Designing a minibinder against the addiction module toxin RelE

Target sequence: MAFRVEFSELAAEEFRKLDKPVRERIARKLQTVALNPSRYLTRLSSVEAFKLRVGNYRAIVDVAWEQKMIYVLSVGHRSTVYR

Starting binder sequence: MAKKKLSKKQKKELVKAGRKLFKLYKKYRKKGLKDIRPYEKVAKEFEEIDPDGDTPPAAAVKFLIGEYKGPLKAAEKVVVEMIIGLDEIQ

All structures and binding outcomes described here were computed, not measured.

The first trial changed binder Arg29 to Leu and Ile84 to Gly. Arg29 had formed a salt bridge with target Asp62 and lain against Tyr71, while Ile84 had touched target Tyr82. Predicted affinity fell sharply, and the starting sequence remained the working design. No reliable complex emerged. Leucine cannot pair with a carboxylate, and glycine removes a side chain and tends to weaken helices, so either could have been responsible.

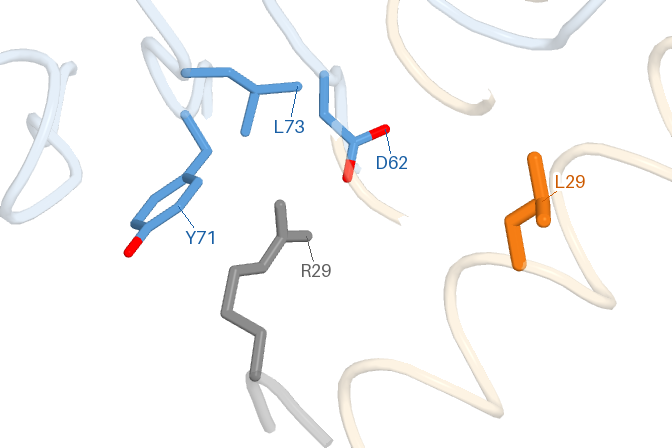
Arg29 to Leu, overlaid on the earlier pose near target Asp62 and Tyr71, with the old side chain gray, the new one orange and target residues blue. Only one of the repeated predictions is pictured each time, with dashes for its possible hydrogen bonds; the discussion ignores those that don't recur across predictions.

The second trial changed Lys73 to Ala and Glu76 to Arg in binder helix 4. The lysine had paired with target Glu13, and the glutamate had touched target Leu10 and hydrogen-bonded to its backbone. The variant came out far behind in the prediction. Its placement was uncertain, perhaps because alanine cannot form a salt bridge and arginine cannot accept a backbone hydrogen bond.

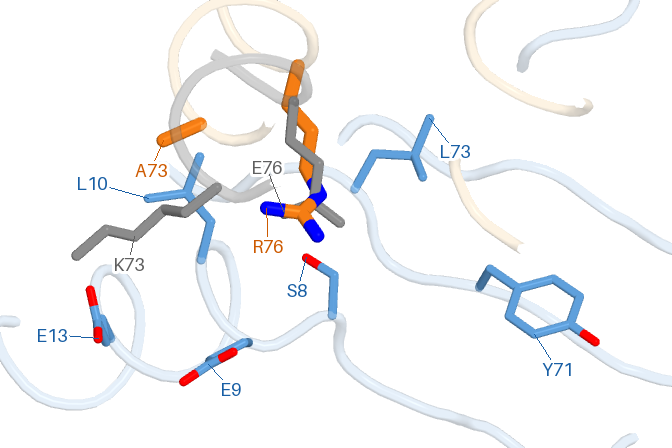
Lys73 to Ala and Glu76 to Arg, with target Leu10 and Glu13.

Next came binder Val80 to Phe with Ile84 to Leu. Val80 had rested on target Leu73 and Ser74, and Ile84 on target Tyr82. Predicted binding was greatly reduced, with no dependable docking. Both replacements were hydrophobic, which suggested that shape mattered in at least one position.

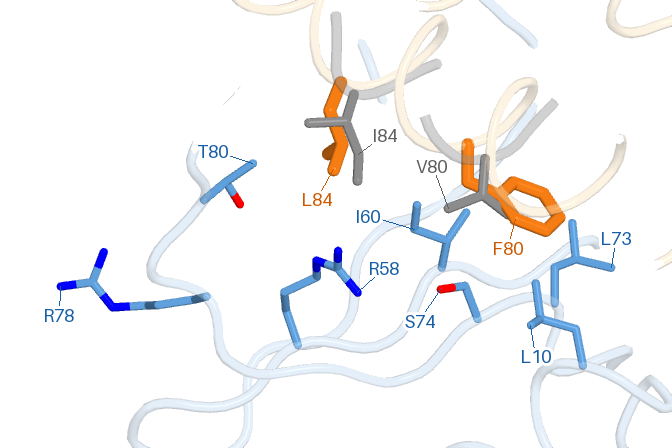
Val80 to Phe and Ile84 to Leu, with target Leu73, Ser74 and Arg78.

In binder helix 1, the fourth trial changed Tyr25 to Phe and Lys26 to Ala. These residues had touched target Leu73 and Asp62, respectively. The pair scored far below the working design for predicted binding and gave no trustworthy pose. Losing a positive charge beside Asp62 was a plausible cause, though the missing tyrosine hydroxyl could also have mattered.

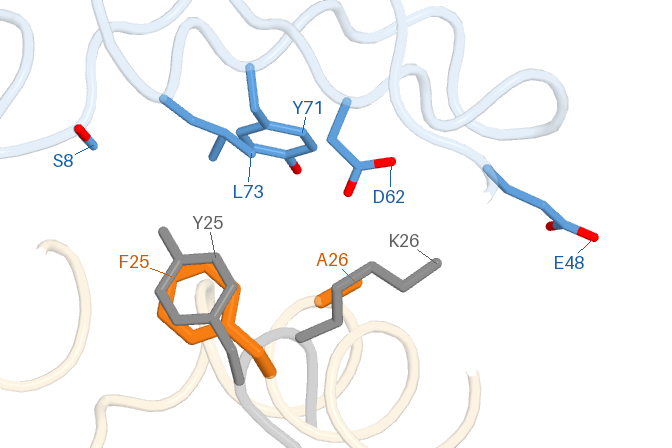
Tyr25 to Phe and Lys26 to Ala, with target Asp62 and Leu73.

The fifth trial combined binder Ile83 to Tyr with Asp87 to Ser. Ile83 had leaned on target Val47, and Asp87 had hydrogen-bonded to target Tyr82. Predicted affinity dropped steeply, and the binding position was unresolved. The ring may have crowded the target loop, or serine may have been too short to reach a partner.

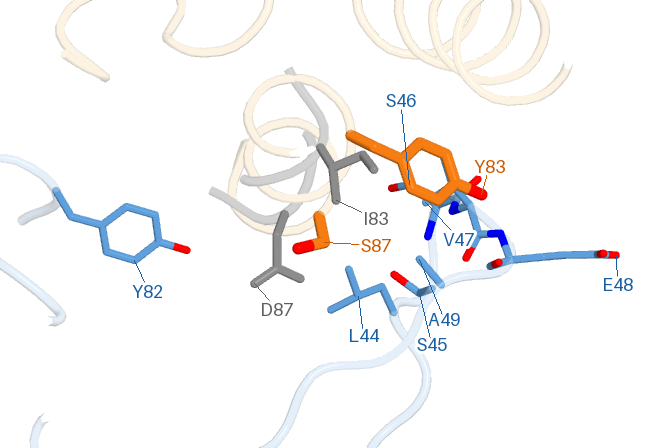
Ile83 to Tyr and Asp87 to Ser, overlaid on the earlier pose near target Val47 and Tyr82.

Binder Ile84, the neighbor of target Tyr82, was then changed to Val alone. This variant fell far behind in the prediction and lacked a credible pose. Valine is only one carbon smaller, so the contact may have depended on isoleucine's reach and shape.

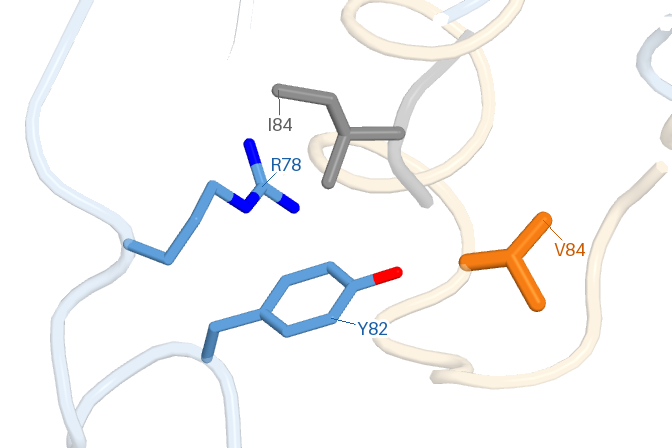
Ile84 to Val, overlaid on the earlier pose near target Arg78 and Tyr82.

The seventh trial changed binder Val80 to Lys and Asp87 to Leu, at the contacts with target Leu73 and Ser74 and with target Tyr82, respectively. Predicted binding was reduced. Lys80 formed a salt bridge with target Glu14 and still touched Ser74, but left Leu73. Leu87 lay against target Leu44 and Tyr82 without the hydrogen bond. Binder Gln90 gained a hydrogen bond to target Ser45, while binder Ile84 lost Tyr82. The new contacts apparently did not repay those lost.

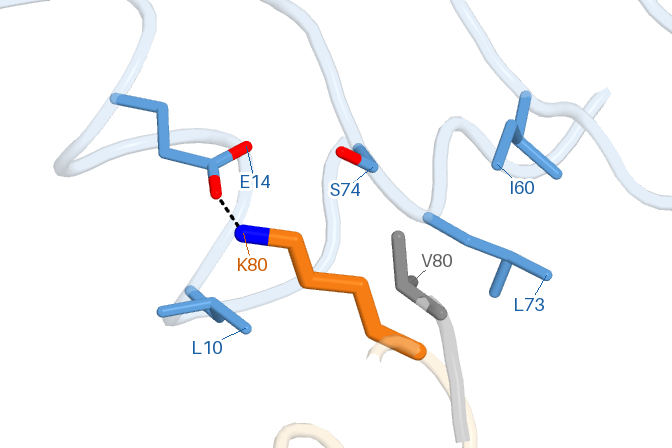
Val80 to Lys, with target Glu14, Leu73 and Ser74.

The eighth trial paired binder Arg29 to Met with Leu86 to Asn. Arg29 had engaged target Asp62 and Tyr71, and Leu86 had touched target Ser46. The prediction put the variant far behind, with no convincing complex. Methionine lacks arginine's charge, and asparagine is more polar and less helix-friendly than leucine, so both were suspects.

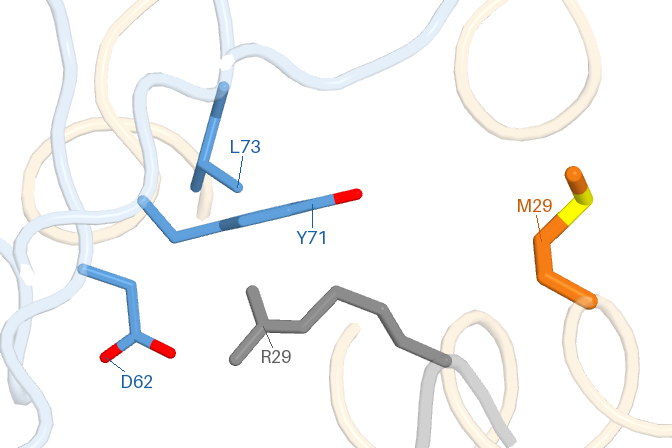
Arg29 to Met, overlaid on the earlier pose near target Asp62 and Tyr71.

The ninth trial changed binder Glu88 to Tyr, at another contact with target Tyr82. Predicted affinity fell a long way, and the binder could not be placed reliably. Two aromatic rings can stack, but this one may have lacked room, or the lost charge may have mattered.

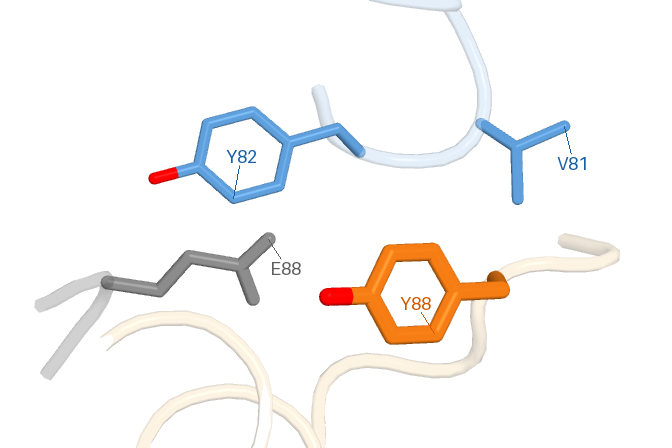
Glu88 to Tyr, overlaid on the earlier pose near target Val81 and Tyr82.

Binder Val80 to Phe was then tested by itself, at the contact with target Leu73 and Ser74. Predicted binding was greatly reduced, again without a settled pose. This replacement was therefore sufficient for a loss like that in the third trial. A rigid ring probably did not fit where compact valine had sat.

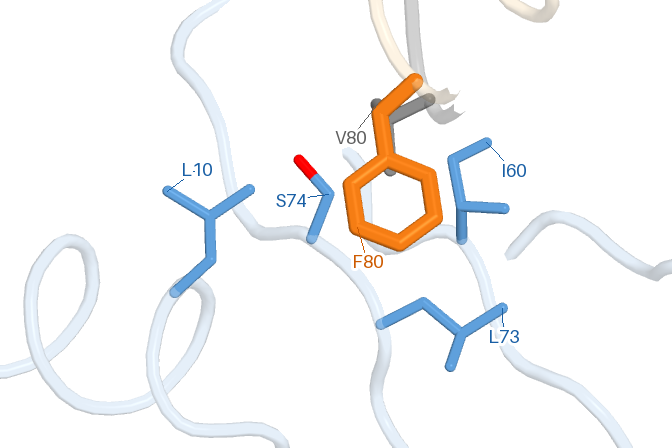
Val80 to Phe, with target Leu10, Leu73 and Ser74.

The eleventh trial changed Ala75 to Leu in binder helix 4, where alanine had made no lasting contact with the target. The variant came out ahead in the prediction and became the working design. Leu75 also stayed off the target, but binder Lys26 and Lys30 gained salt bridges to target Asp62 and Glu6, respectively, and binder Leu72 met target Glu9. The larger side chain may have adjusted the binder's own packing and so positioned its helices better.

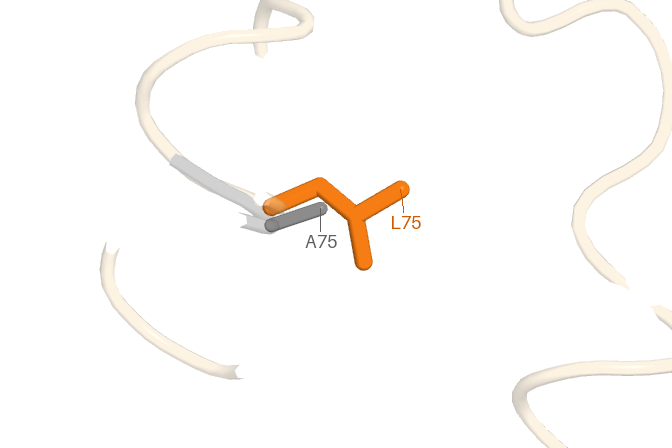
Ala75 to Leu, with no target residue close enough to draw.

On this background, binder Arg29 to Met was tried alone, at the contact with target Asp62 and Tyr71. Predicted affinity fell heavily, and no clear pose remained. A long, flexible side chain was apparently not enough without the positive charge.

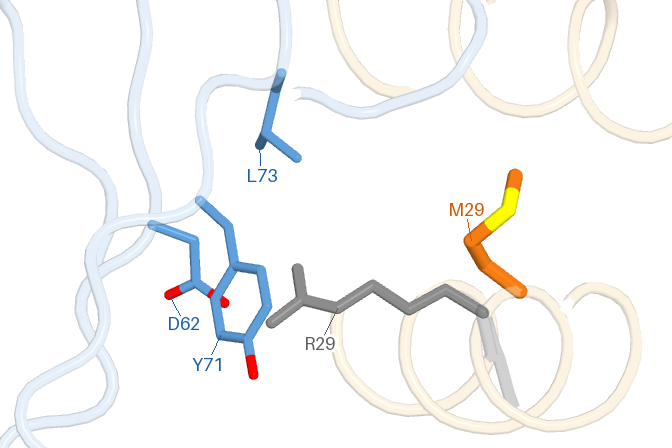
Arg29 to Met, with target Asp62, Tyr71 and Leu73.

The thirteenth trial changed Asp54 to Leu and Pro71 to Asp, both in binder loops and neither in steady contact with the target. Predicted binding improved, and both replacements joined Leu75 in the working design. Neither new residue engaged the target, and binder Asp87 lost its hydrogen bond to target Tyr82. The contacts did not explain the gain, and neither replacement could be credited separately.

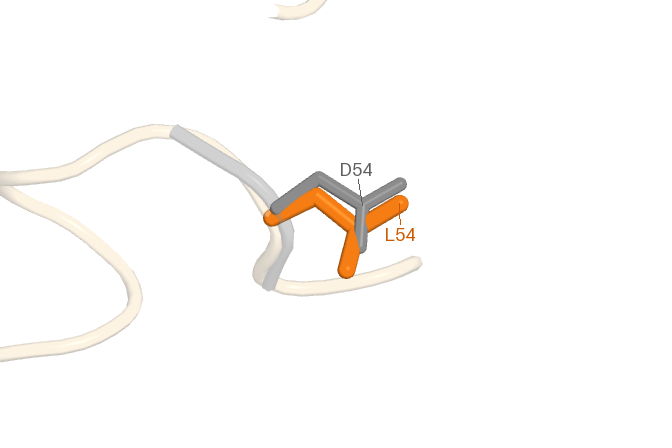
Asp54 to Leu, with no target residue close enough to draw.

Next, binder Thr55 to Ser altered another loop residue with no persistent target contact. Predicted binding was essentially unchanged, and Thr55 was kept. Serine likewise stayed clear of the target, so the missing methyl group probably mattered little.

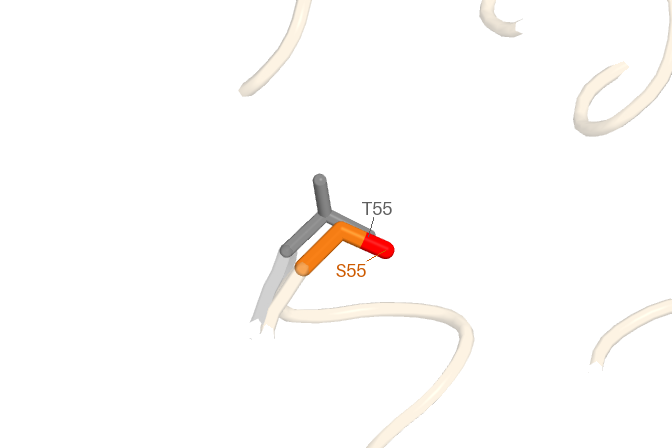
Thr55 to Ser, with no target residue close enough to draw.

The fifteenth trial changed the binder's C-terminal Gln90 to Tyr. Glutamine had hydrogen-bonded to target Ser46. The variant scored below the working design in predicted binding. Tyrosine only grazed target Ser45, binder Asp87 lost its contacts with target Leu44 and the Ser45 backbone, and binder Leu72 left target Glu9. The flexible amide probably suited this serine-bearing loop better than a bulky ring.

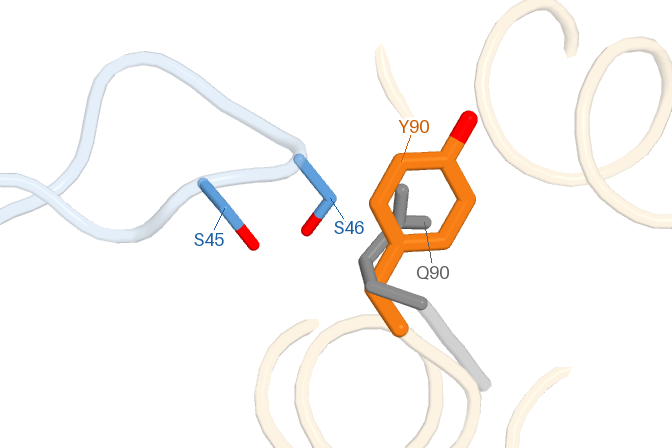
Gln90 to Tyr, with target Ser45 and Ser46.

Binder Arg29 to Glu then reversed the charge of the residue touching target Asp62 and Tyr71. Predicted affinity fell markedly. Glu29 touched and hydrogen-bonded to Tyr71, but the Asp62 salt bridge was gone. Binder Tyr25 lost target Leu73, and binder Lys30 lost target Glu6 and Tyr71, although binder Asp87 gained a salt bridge to target Lys51. Repulsion from Asp62 may have compounded the loss of the ion pair.

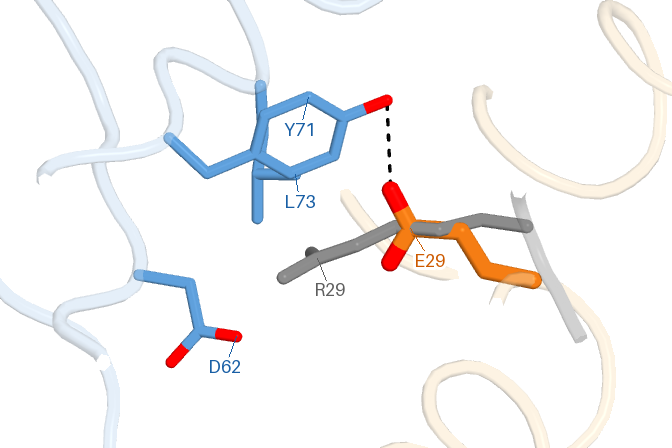
Arg29 to Glu, with target Asp62, Tyr71 and Leu73.

The seventeenth trial changed Phe22 to Arg in binder helix 1, where the ring had lain against target Val47, Ala49, Asp62 and Leu73. The variant came out far behind in the prediction. Arg22 paired with Asp62, touched Val47 and Ala49 and hydrogen-bonded to the Val47 backbone, but lost Leu73. Binder Lys30 lost target Glu6 and Tyr71, and contacts shifted around binder Leu86 and Gln90. The new polar bonds probably could not replace a ring covering this largely hydrophobic patch.

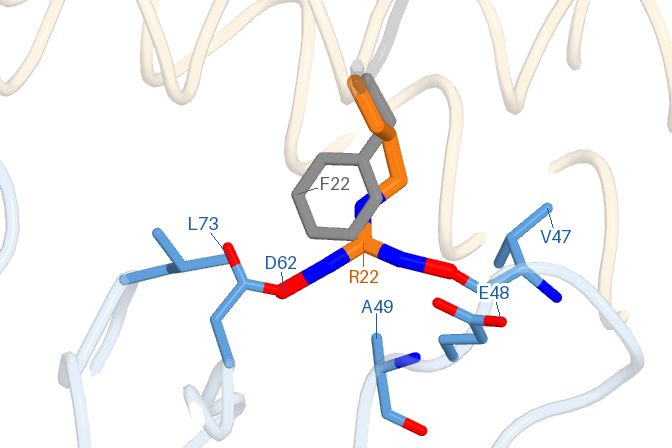
Phe22 to Arg, with target Val47, Ala49, Asp62 and Leu73.

Another trial changed binder Arg29 to Tyr, again facing target Asp62 and Tyr71. Predicted binding was greatly reduced. Tyr29 hydrogen-bonded to Asp62 and touched target Tyr71 and Leu73, while binder Lys30, Glu76 and Ile83 lost target Glu6, Ser8 and Ala49, respectively. A neutral hydrogen bond seemed a poor substitute for the salt bridge, which every replacement at this position had given up.

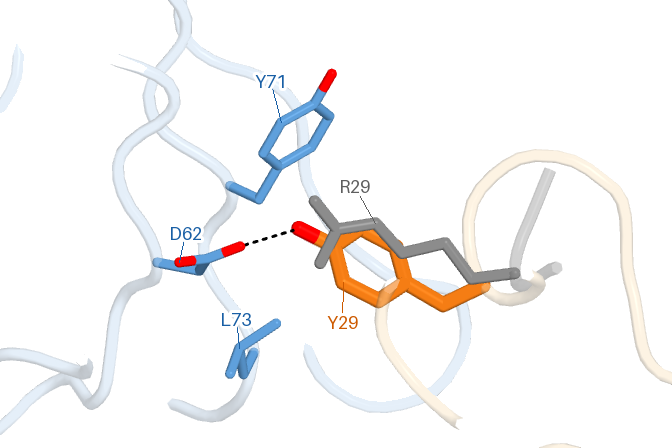
Arg29 to Tyr, with target Asp62, Tyr71 and Leu73.

The best design overall carried Asp54 to Leu, Pro71 to Asp and Ala75 to Leu. It came out far ahead of the start in the prediction, with a confidently modelled interface.

Final binder sequence: MAKKKLSKKQKKELVKAGRKLFKLYKKYRKKGLKDIRPYEKVAKEFEEIDPDGLTPPAAAVKFLIGEYKGDLKALEKVVVEMIIGLDEIQ

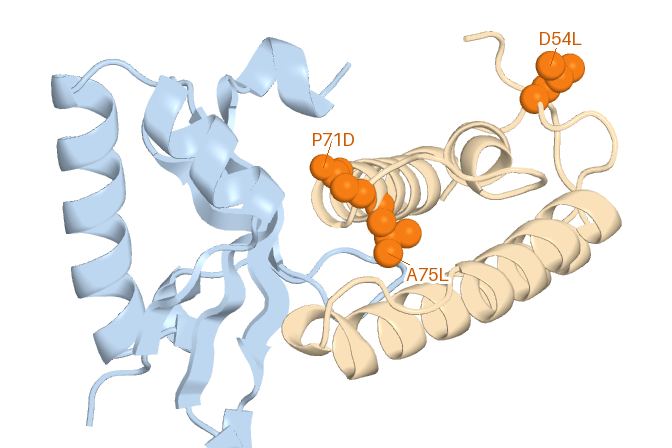
The final complex, with the target pale blue, the binder pale orange and side chains that differ from the start as orange spheres.

On binder helix 1, the predictions favored aromatic Phe22 over target Val47, Ala49 and Leu73, and positively charged Arg29 at target Asp62. Binder Lys26 and Lys30 supplied further salt bridges, to target Asp62 and Glu6, and binder Tyr25 covered target Leu73.

On helix 4, they favored compact Val80 against target Leu73 and Ser74, and full-length Ile84, which finally rested on target Val81. Polar Gln90 suited target Ser46 just beyond the helix. Less certainly, since they were changed only in pairs, the predictions supported a cation at binder position 73 for target Glu13, a hydrogen-bond acceptor at 76 for the backbone of target Glu9 and Leu10, an aliphatic residue at 83 for target Val47, and aspartate at 87 for target Ser45.

The predictions argued against removing the positive charge at binder position 29, putting arginine at 22, shortening 84, or introducing the tested rings at 80, 88 and 90. They favored keeping the contacting side chains and exploring positions off the interface, where all the retained replacements lay.